Sequence edits at the interface of a minibinder and a Mutator family transposase

The starting design was a 94-residue minibinder whose four helices lay against helical and strand surfaces of a bacterial Mutator family transposase, possibly a single domain of that protein. No experiments were involved: all structures and binding effects were computational predictions.

Target sequence: MSKSFVCSITEQLDPLVNEWQNRSLSAAHYPYLMTDVLYIKIREDHRVLSKSCHISIGITDEGEREIIGFMIQNEESDDTWSTFFEHLKERGLQGTELIISDAHKGLVAAIRQSFTNASWQRC

Starting binder sequence: EDLEERFKELFEEFEESDDPSPEVVIEALKFAADFFDEVFGVELDEESLSRLLDWGEFLFEVASSSGSSSEPVGKSIFYVLIAVLVQILIEPRR

Predicted structure:
């Protein structure tokens, strides 16, 4: 196995992922979001690191579903939901009326902080 | 044992396809996780890997219920899953 080959592959992937992850959301309207978080543990040299992976699916008035965002964060951060929602807003997300998810710590507070008129509905 | 060659084949298949199947995407994720562990010695916990694969399957089901083809479903899922591996496993070591 070659580190050179792995670095070459990741260098080709980085711009594709980054462009997709940071694309503008202002051209579409997503009144409904489905969102979730996955907590991931990684082993390295007897250490365990914890990360959170947030994801949102936007749903249009016509029922079209699109994965619109995702973000990896350190689990030790206590405002990971607000950081994720602000990232989406920086990309032009607006007009969200309903956010659908399972119950997660800090989610309702983050919704109130980041969205003026959105409601939360438990799956 | 040609883990590197297998990964290269899967990556090239993904690049050539506009909407790869969920089986191709999930197989690519499994090989990528093993490949990165072997090369960098950084391993996803087994439970976390299982959850990530389940999550990918769930995302595919949710996204593929759409009546629109405005964005290839398989590529969106691939970007999420590969970005998870790259940002978690590779970025700290680069």
């Amino acid at each position: 196995m070659s580190k050179s080959f792995v670095c070459s592959i990741t260098e080709q992937l980085d711009p594709l992922v980054n462009e997709w992850q940071n694309r503008s959301l202002s051209a579409a309207h997503y009144p409904y979001l489905m969102t979730d978080v996955l907590y991931i543990k990684i082993r390295e040299d007897h250490r365990v690191l914890s990360k959170s992976c947030h994801i949102s699916i936007g749903i249009t008035d016509e029922g079209e579903r699109e994965i619109i965002g995702f973000m990896i964060q350190n689990e030790e951060s206590d405002d990971t939901w607000s950081t994720f929602f602000e990232h989406l807003k920086e990309r032009g997300l607006q007009g969200t009326e309903l956010i659908i998810s399972d119950a997660h710590k800090g989610l309702v507070a983050a919704i109130r902080q980041s969205f003026t008129n959105a409601s939360w509905q438990r799956c | 044992e040609d883990l590197e060659e297998r990964f290269k084949e899967l990556f090239e298949e993904f690049e050539e396809s506009d909407d790869p199947s969920p089986e191709v995407v999930i197989e690519a994720l499994k090989f990528a996780a093993d490949f990165f562990d072997e090369v960098f010695g950084v391993e996803l916990d087994e439970e976390s890997l299982s959850r990530l694969l389940d999550w990918g399957e769930f995302l595919f089901e949710v996204a593929s219920s759409s009546g629109s083809s405005s964005e290839p479903v398989g590529k969106s899922i691939f970007y999420v899953l590969i970005a998870v591996l790259v940002q978690i496993l590779i970025e700290p070591r680069r």

Binder helices 1 and 2 gathered several phenylalanines around target Met1, Phe5, Val6, Ile9 and Leu13. In the following loop, binder Glu43 and Asp45 formed backbone hydrogen bonds with the target strand at Arg43 and Lys41. Helix 3 crossed the target's strands, placing Trp55 against target Leu38, Cys53 and Ile55. Helix 4 touched both surfaces, from target Leu16 and Trp20 to Ile42, Phe70 and Ile72. Each mutant was made from, and compared with, the best design so far, termed the reference.

1. The mutant carrying Val42Trp, Gln87Leu and Ile88Met was predicted to bind far more weakly than the starting design. Binder Val42, in the loop, had touched target Glu44; on helix 4, Gln87 had met target Ile72, and Ile88 had rested among target Ile40, Ile42, Lys51 and Ile72. The mutant could not be placed reliably, so crowding by the bulky tryptophan remained only one possible cause.

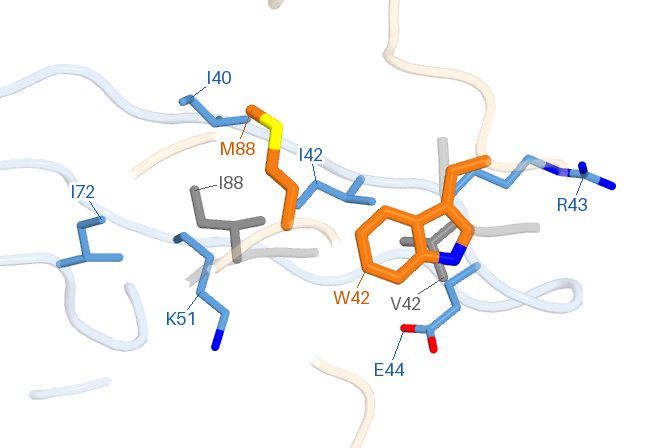
Ile88Met and Val42Trp near target Ile40, Ile42, Glu44 and Ile72, with old side chains gray, new ones orange and target residues blue. Only one of the repeated predictions is pictured each time, with dashes for its possible hydrogen bonds; the text counts only contacts that most of the models share.

2. Trp55Leu, Ile88Gly and Leu89Tyr gave a much poorer predicted binder, with no dependable bound arrangement. The edits removed the helix 3 ring that covered target Leu38, Cys53 and Ile55, deleted the side chain at binder position 88, and enlarged its neighbour facing target Ile42. Lost hydrophobic packing was a plausible explanation, although no single edit could be blamed.

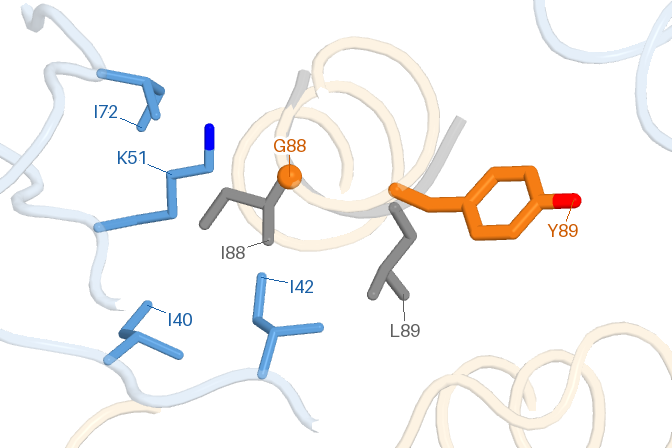
Ile88Gly and Leu89Tyr with target Ile40, Ile42, Lys51 and Ile72.

3. With Val62Ile, Ala83Thr and Ile90Lys, predicted binding was weaker. Binder Ile62 on helix 3 additionally reached target Met34, while on helix 4 Lys90 formed a salt bridge to target Asp14 and Thr83 exchanged target Val17 for Ile72. Binder Ile88, however, lost target Ile40, Lys51 and Ile72. The branched threonine may have displaced it, at a cost exceeding the gains.

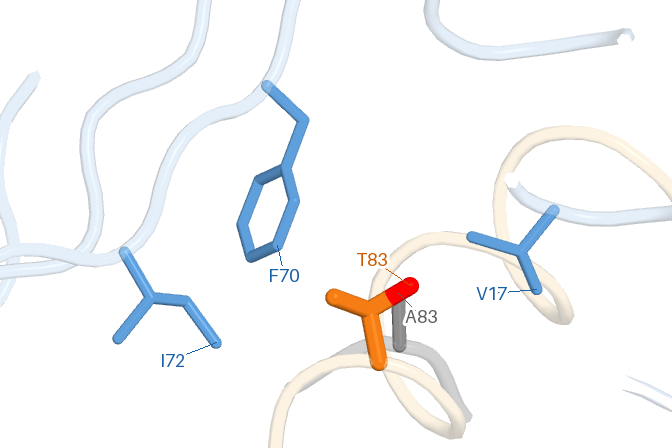
Ala83Thr with target Val17, Phe70 and Ile72.

4. Glu38Pro, Val80Asp and Val84Asp were predicted to destabilize the complex severely. Binder Glu38 had touched target Met1, and the two helix 4 valines had covered target Trp20, Phe70 and Ile72. No trustworthy pose emerged. Burying carboxylates against this nonpolar surface was probably costly, and proline may also have distorted helix 2.

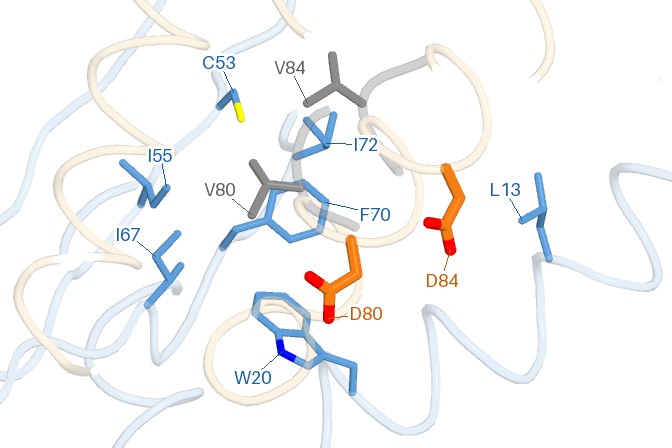
Val80Asp and Val84Asp, laid onto the reference pose, with target Trp20, Cys53, Phe70 and Ile72.

5. The combination of Glu43Tyr, Ser48His and Tyr79Ile was predicted to bind much worse. Binder Glu43 and Ser48 had hydrogen-bonded to the target backbone at Arg43 and Lys41, and binder Tyr79 had leaned on target Leu16. Histidine may have been too large for the serine's site on helix 3, but the mutant's placement was too uncertain to confirm this.

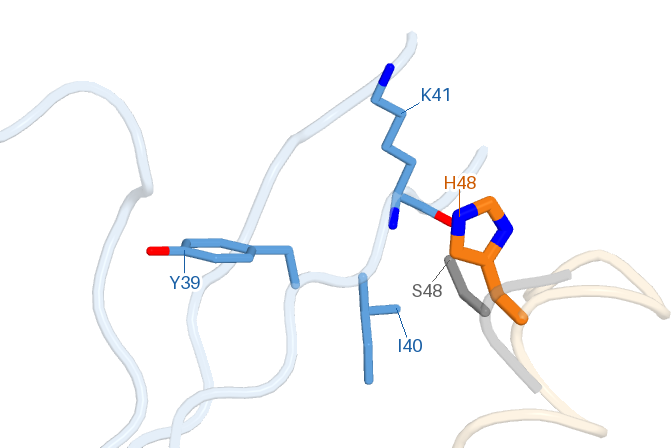
Ser48His beside target Tyr39, Ile40 and Lys41.

6. Val86Leu left predicted binding essentially unchanged. The valine on helix 4 had no persistent target partner, whereas the longer leucine reached target Thr10 and Leu13. Binder Ala83 meanwhile lost target Val17, which may have offset the gain. The starting design remained the reference.

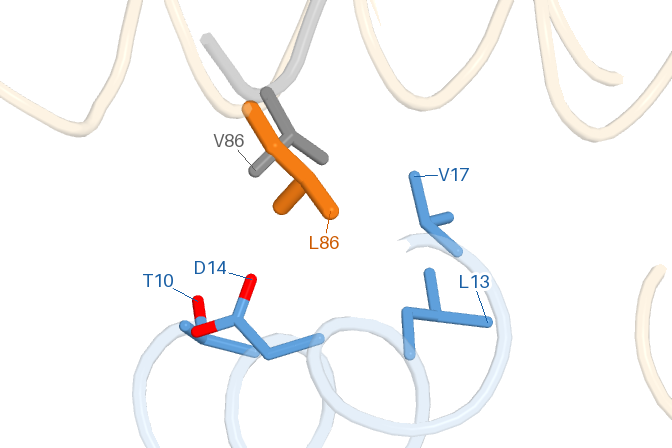
Val86Leu facing target Thr10, Leu13, Asp14 and Val17.

7. Lys8Leu, Leu44Ile and Arg93Leu made predicted binding stronger, and this mutant became the reference. Binder Leu8 on helix 1 kept the contact with target Phe5, and loop residue Ile44 settled against target Ile40 and Ile42, which leucine had only grazed. Binder position 93 traded a salt bridge with target Glu44 for packing against target Val6. Elsewhere, binder Glu43 gained a salt bridge to target Arg43, and binder Glu91 no longer sat near the like charge of target Asp14. Better nonpolar fit and less repulsion could both have contributed.

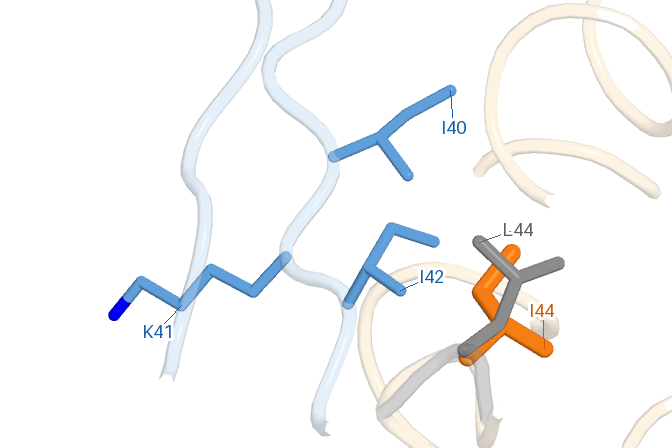
Leu44Ile alongside target Ile40, Lys41 and Ile42.

8. The Val84Ala mutant was predicted to bind about as well as the new reference and was not retained. Shortening this helix 4 side chain gave up target Cys53 but preserved contact with Phe70, while binder Ile77 and Pro92 picked up target Ile67 and Glu44, respectively. The site apparently tolerated a smaller nonpolar residue.

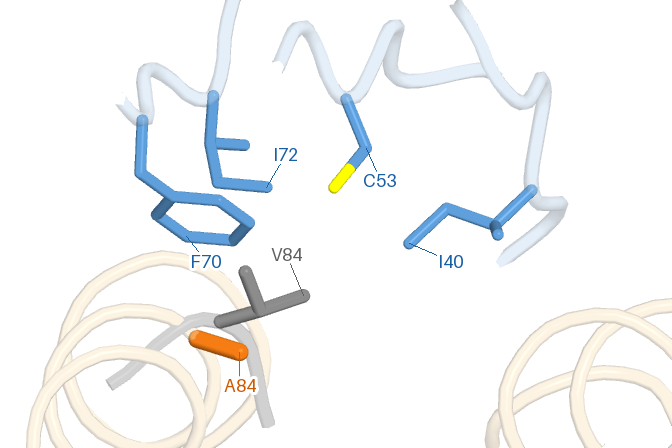
Val84Ala with target Ile40, Cys53, Phe70 and Ile72.

9. Trp55Tyr, Val62Asp and Ile90Met made little difference to predicted binding, and the reference stood. Binder Tyr55 kept the hydrogen bond that tryptophan now made to target Asp36, but exchanged target Leu38, Cys53 and Ile55 for Ile57. Binder Asp62 bonded to the backbone of target Arg65, and position 90 moved from target Val6 and Ile9 to Thr10 and Asp14. The binder shifted as a whole, and new bonds from its Asp37 and Gly41 to target Arg43 perhaps compensated for lost packing.

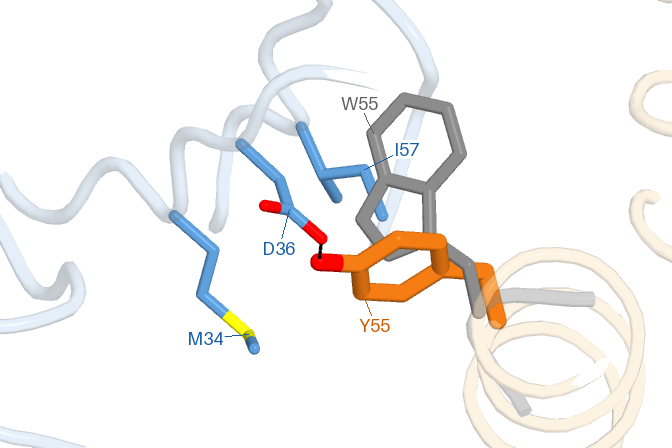
Trp55Tyr with target Met34, Asp36 and Ile57, the old binder laid onto the new pose.

10. Predicted binding was far weaker with Glu4Lys, Ser48Leu and Phe58Trp. Binder Lys4 still touched target Phe5, and Trp58 on helix 3 reached target Asp36. Binder Leu48 stayed against target Ile40 but, lacking a hydroxyl, lost the bond to the backbone of target Lys41. Binder Glu43 also lost its backbone bond and salt bridge to target Arg43, suggesting that the attachment along this strand had loosened.

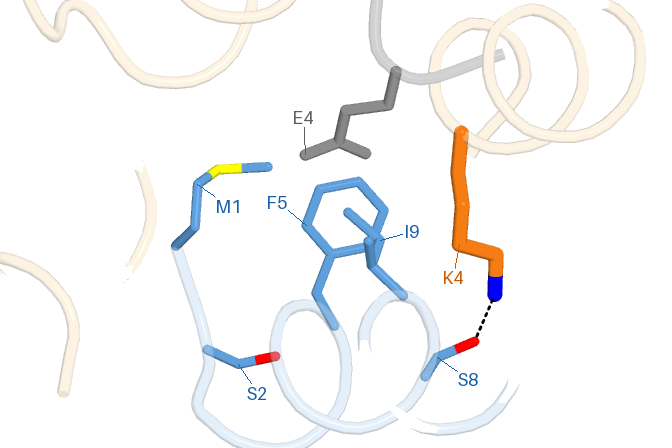
Glu4Lys near target Met1, Ser2, Phe5 and Ile9.

11. Leu59Ile, Gln87Trp and Pro92Ser produced a poorer predicted binder. Binder Ile59 on helix 3 added target Ile67 and Trp87 on helix 4 added target Lys51, but Ser92 lost the proline's contact with target Leu49. Binder Ile44 withdrew from target Ile40 and Ile42, and binder Ile88 from Ile40. The additions apparently did not repay these losses.

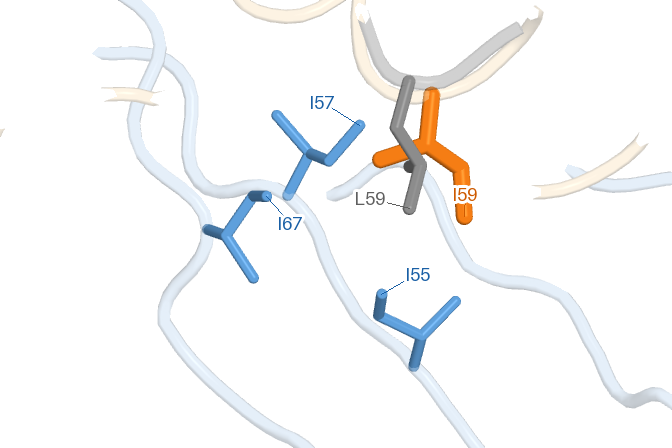
Leu59Ile with target Ile55, Ile57 and Ile67.

12. Together, Glu4Phe, Phe40Leu and Gly41Trp were predicted to destabilize the complex greatly. Binder Glu4 had touched target Phe5, Phe40 on helix 2 had covered target Ser2, Phe5 and Val6, and Gly41 had skirted target Arg43 to Asp45. No credible bound structure was obtained. The loss of the aromatic ring, or of glycine's flexibility at the start of the loop, might have been responsible.

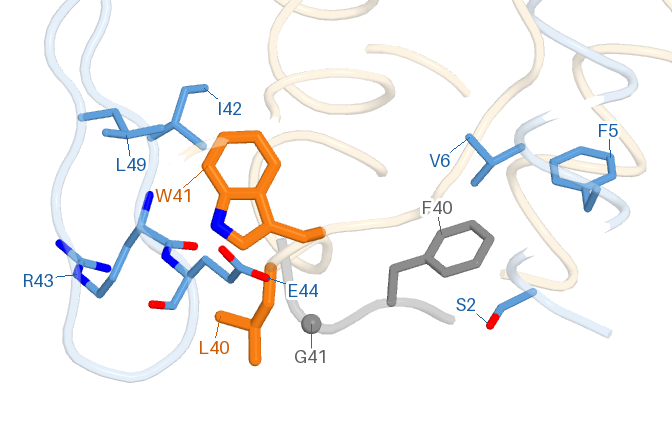
Phe40Leu and Gly41Trp, laid onto the reference pose, with target Phe5, Val6, Arg43 and Glu44.

13. The Ala63Leu mutant was predicted to bind more tightly and became the reference. Alanine on helix 3 had made no lasting contact, whereas leucine reached target Ile57, Arg65, Glu66 and Ile67. It probably filled vacant space beside the two isoleucines and the aliphatic parts of the charged residues. Binder Gln87 also gained a hydrogen bond to target Gln21. The gain came even though binder Ile44 lost target Ile40 and Ile42, suggesting that those contacts were dispensable.

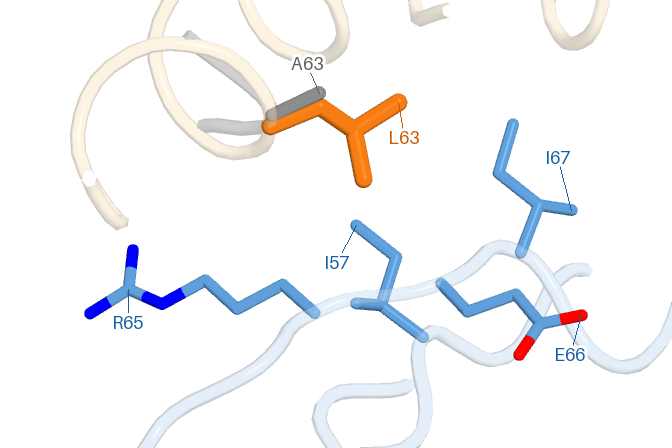
Ala63Leu with target Ile57, Arg65, Glu66 and Ile67.

14. Glu71Trp was roughly neutral for predicted binding and was not carried forward. The loop glutamate had lain near the like charge of target Glu66; tryptophan removed that pairing and lay against target Trp20, Arg23 and Glu66. Binder Val80 lost target Trp20, but otherwise the contacts did not explain the absence of a benefit.

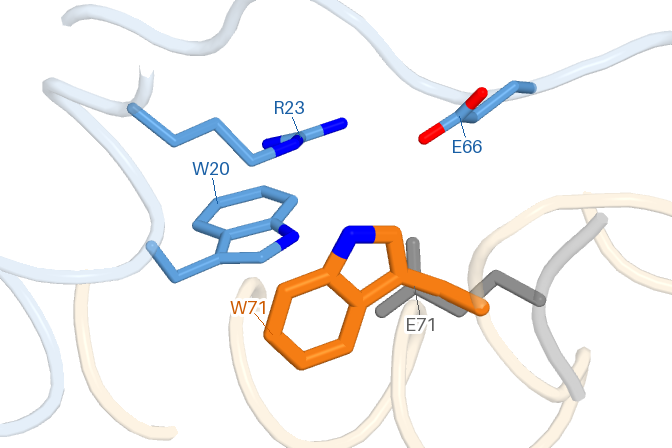
Glu71Trp near target Trp20, Arg23 and Glu66.

15. Glu1Tyr, Val62Ile and Ser76Gln were predicted to stabilize the complex, and all three entered the reference. Binder position 1 had no stable contact before or after. Binder Ile62 kept target Met34 and its backbone bond to target Arg65, but no longer packed against Ile57 or Arg65. On helix 4, Ser76 had only brushed the target, whereas Gln76 lay against target Glu66 and hydrogen-bonded to the backbone of Ile67. That longer polar reach was a plausible contributor, though it was never tested alone.

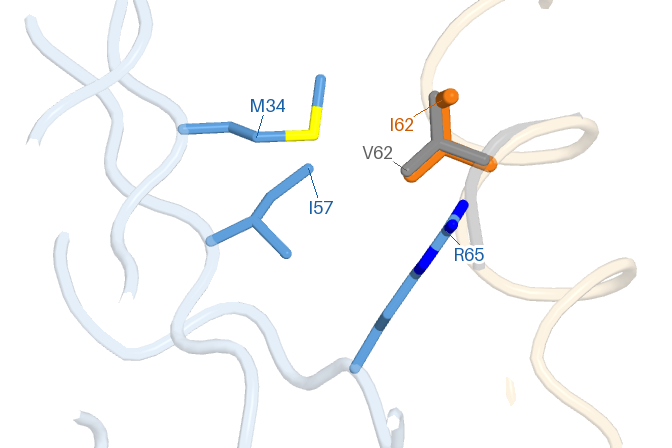
Val62Ile with target Met34, Ile57 and Arg65.

16. Predicted binding was about the same after Tyr79Met, so the tyrosine was kept. Its ring on helix 4 had rested on target Trp20, while the flexible methionine turned to target Leu16 and Val17. Binder Ile82 and Leu85 lost target Leu16 and Leu13, respectively, and contacts appeared elsewhere, suggesting that packing had merely been redistributed.

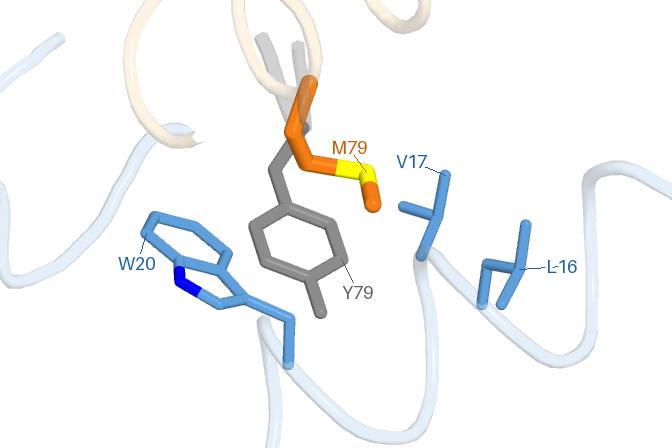
Tyr79Met facing target Leu16, Val17 and Trp20.

17. Asp2Thr, Tyr79Met and Val86Leu gave a comparable predicted binder that did not replace the reference. Binder position 2 remained without a regular partner. Binder Met79 touched target Leu16 and Trp20, and Leu86 extended the valine's contact with target Leu13 to Thr10, Asp14 and Val17. Losses elsewhere, including the hydrogen bond from binder Ser70 to target Glu66, may have cancelled the added packing.

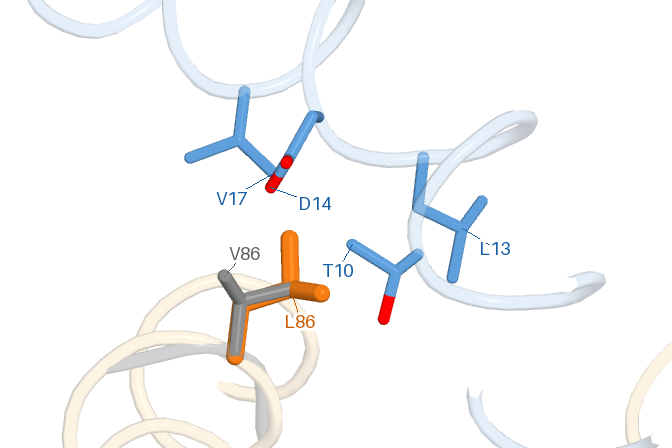
Val86Leu with target Thr10, Leu13, Asp14 and Val17.

The best design was mutant 15, which was predicted to bind far better than the starting design, with a confidently modelled interface. It carried Glu1Tyr, Lys8Leu, Leu44Ile, Val62Ile, Ala63Leu, Ser76Gln and Arg93Leu.

Final binder sequence: YDLEERFLELFEEFEESDDPSPEVVIEALKFAADFFDEVFGVEIDEESLSRLLDWGEFLFEILSSSGSSSEPVGKQIFYVLIAVLVQILIEPLR

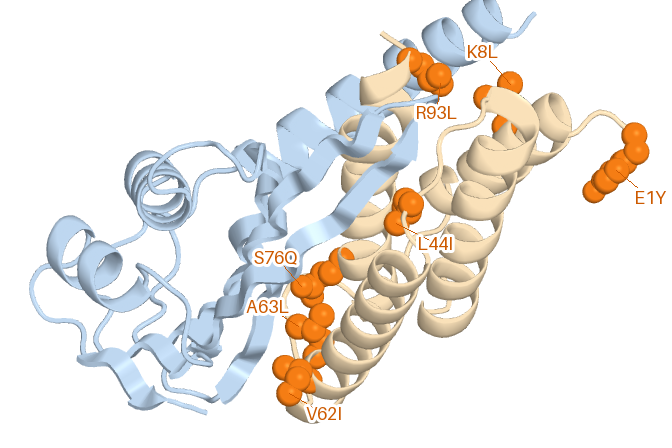
The final complex, with the target pale blue, the binder pale orange and side chains that differ from the start as orange spheres.

Overall, the predictions favored a broad nonpolar face bordered by hydrogen bonds. Binder Phe7, Leu8, Phe11, Phe35, Phe40 and Leu93 covered the target helix around Phe5, Val6, Ile9 and Leu13, while binder Val80, Ala83, Val84 and Ile88 covered target Phe70, Ile72, Ile40 and Ile42. Binder position 55 appeared suited to an aromatic residue able to hydrogen-bond to target Asp36. Leucine at position 63, reaching target Arg65 to Ile67, was the only gain traced to a single edit. The favored polar features were a small hydrogen-bond donor at binder position 48, backbone pairing of positions 43 and 45 with target Arg43 and Lys41, and possibly glutamine at position 76.

The predictions disfavored mutants that charged binder positions 80 and 84, enlarged Ser48, put tryptophan at position 41 or 42, or disturbed Ile88, although each of these changes came with other edits. Extra contacts from positions 71, 79 and 86 brought no clear predicted benefit, so added bulk was not sufficient in itself.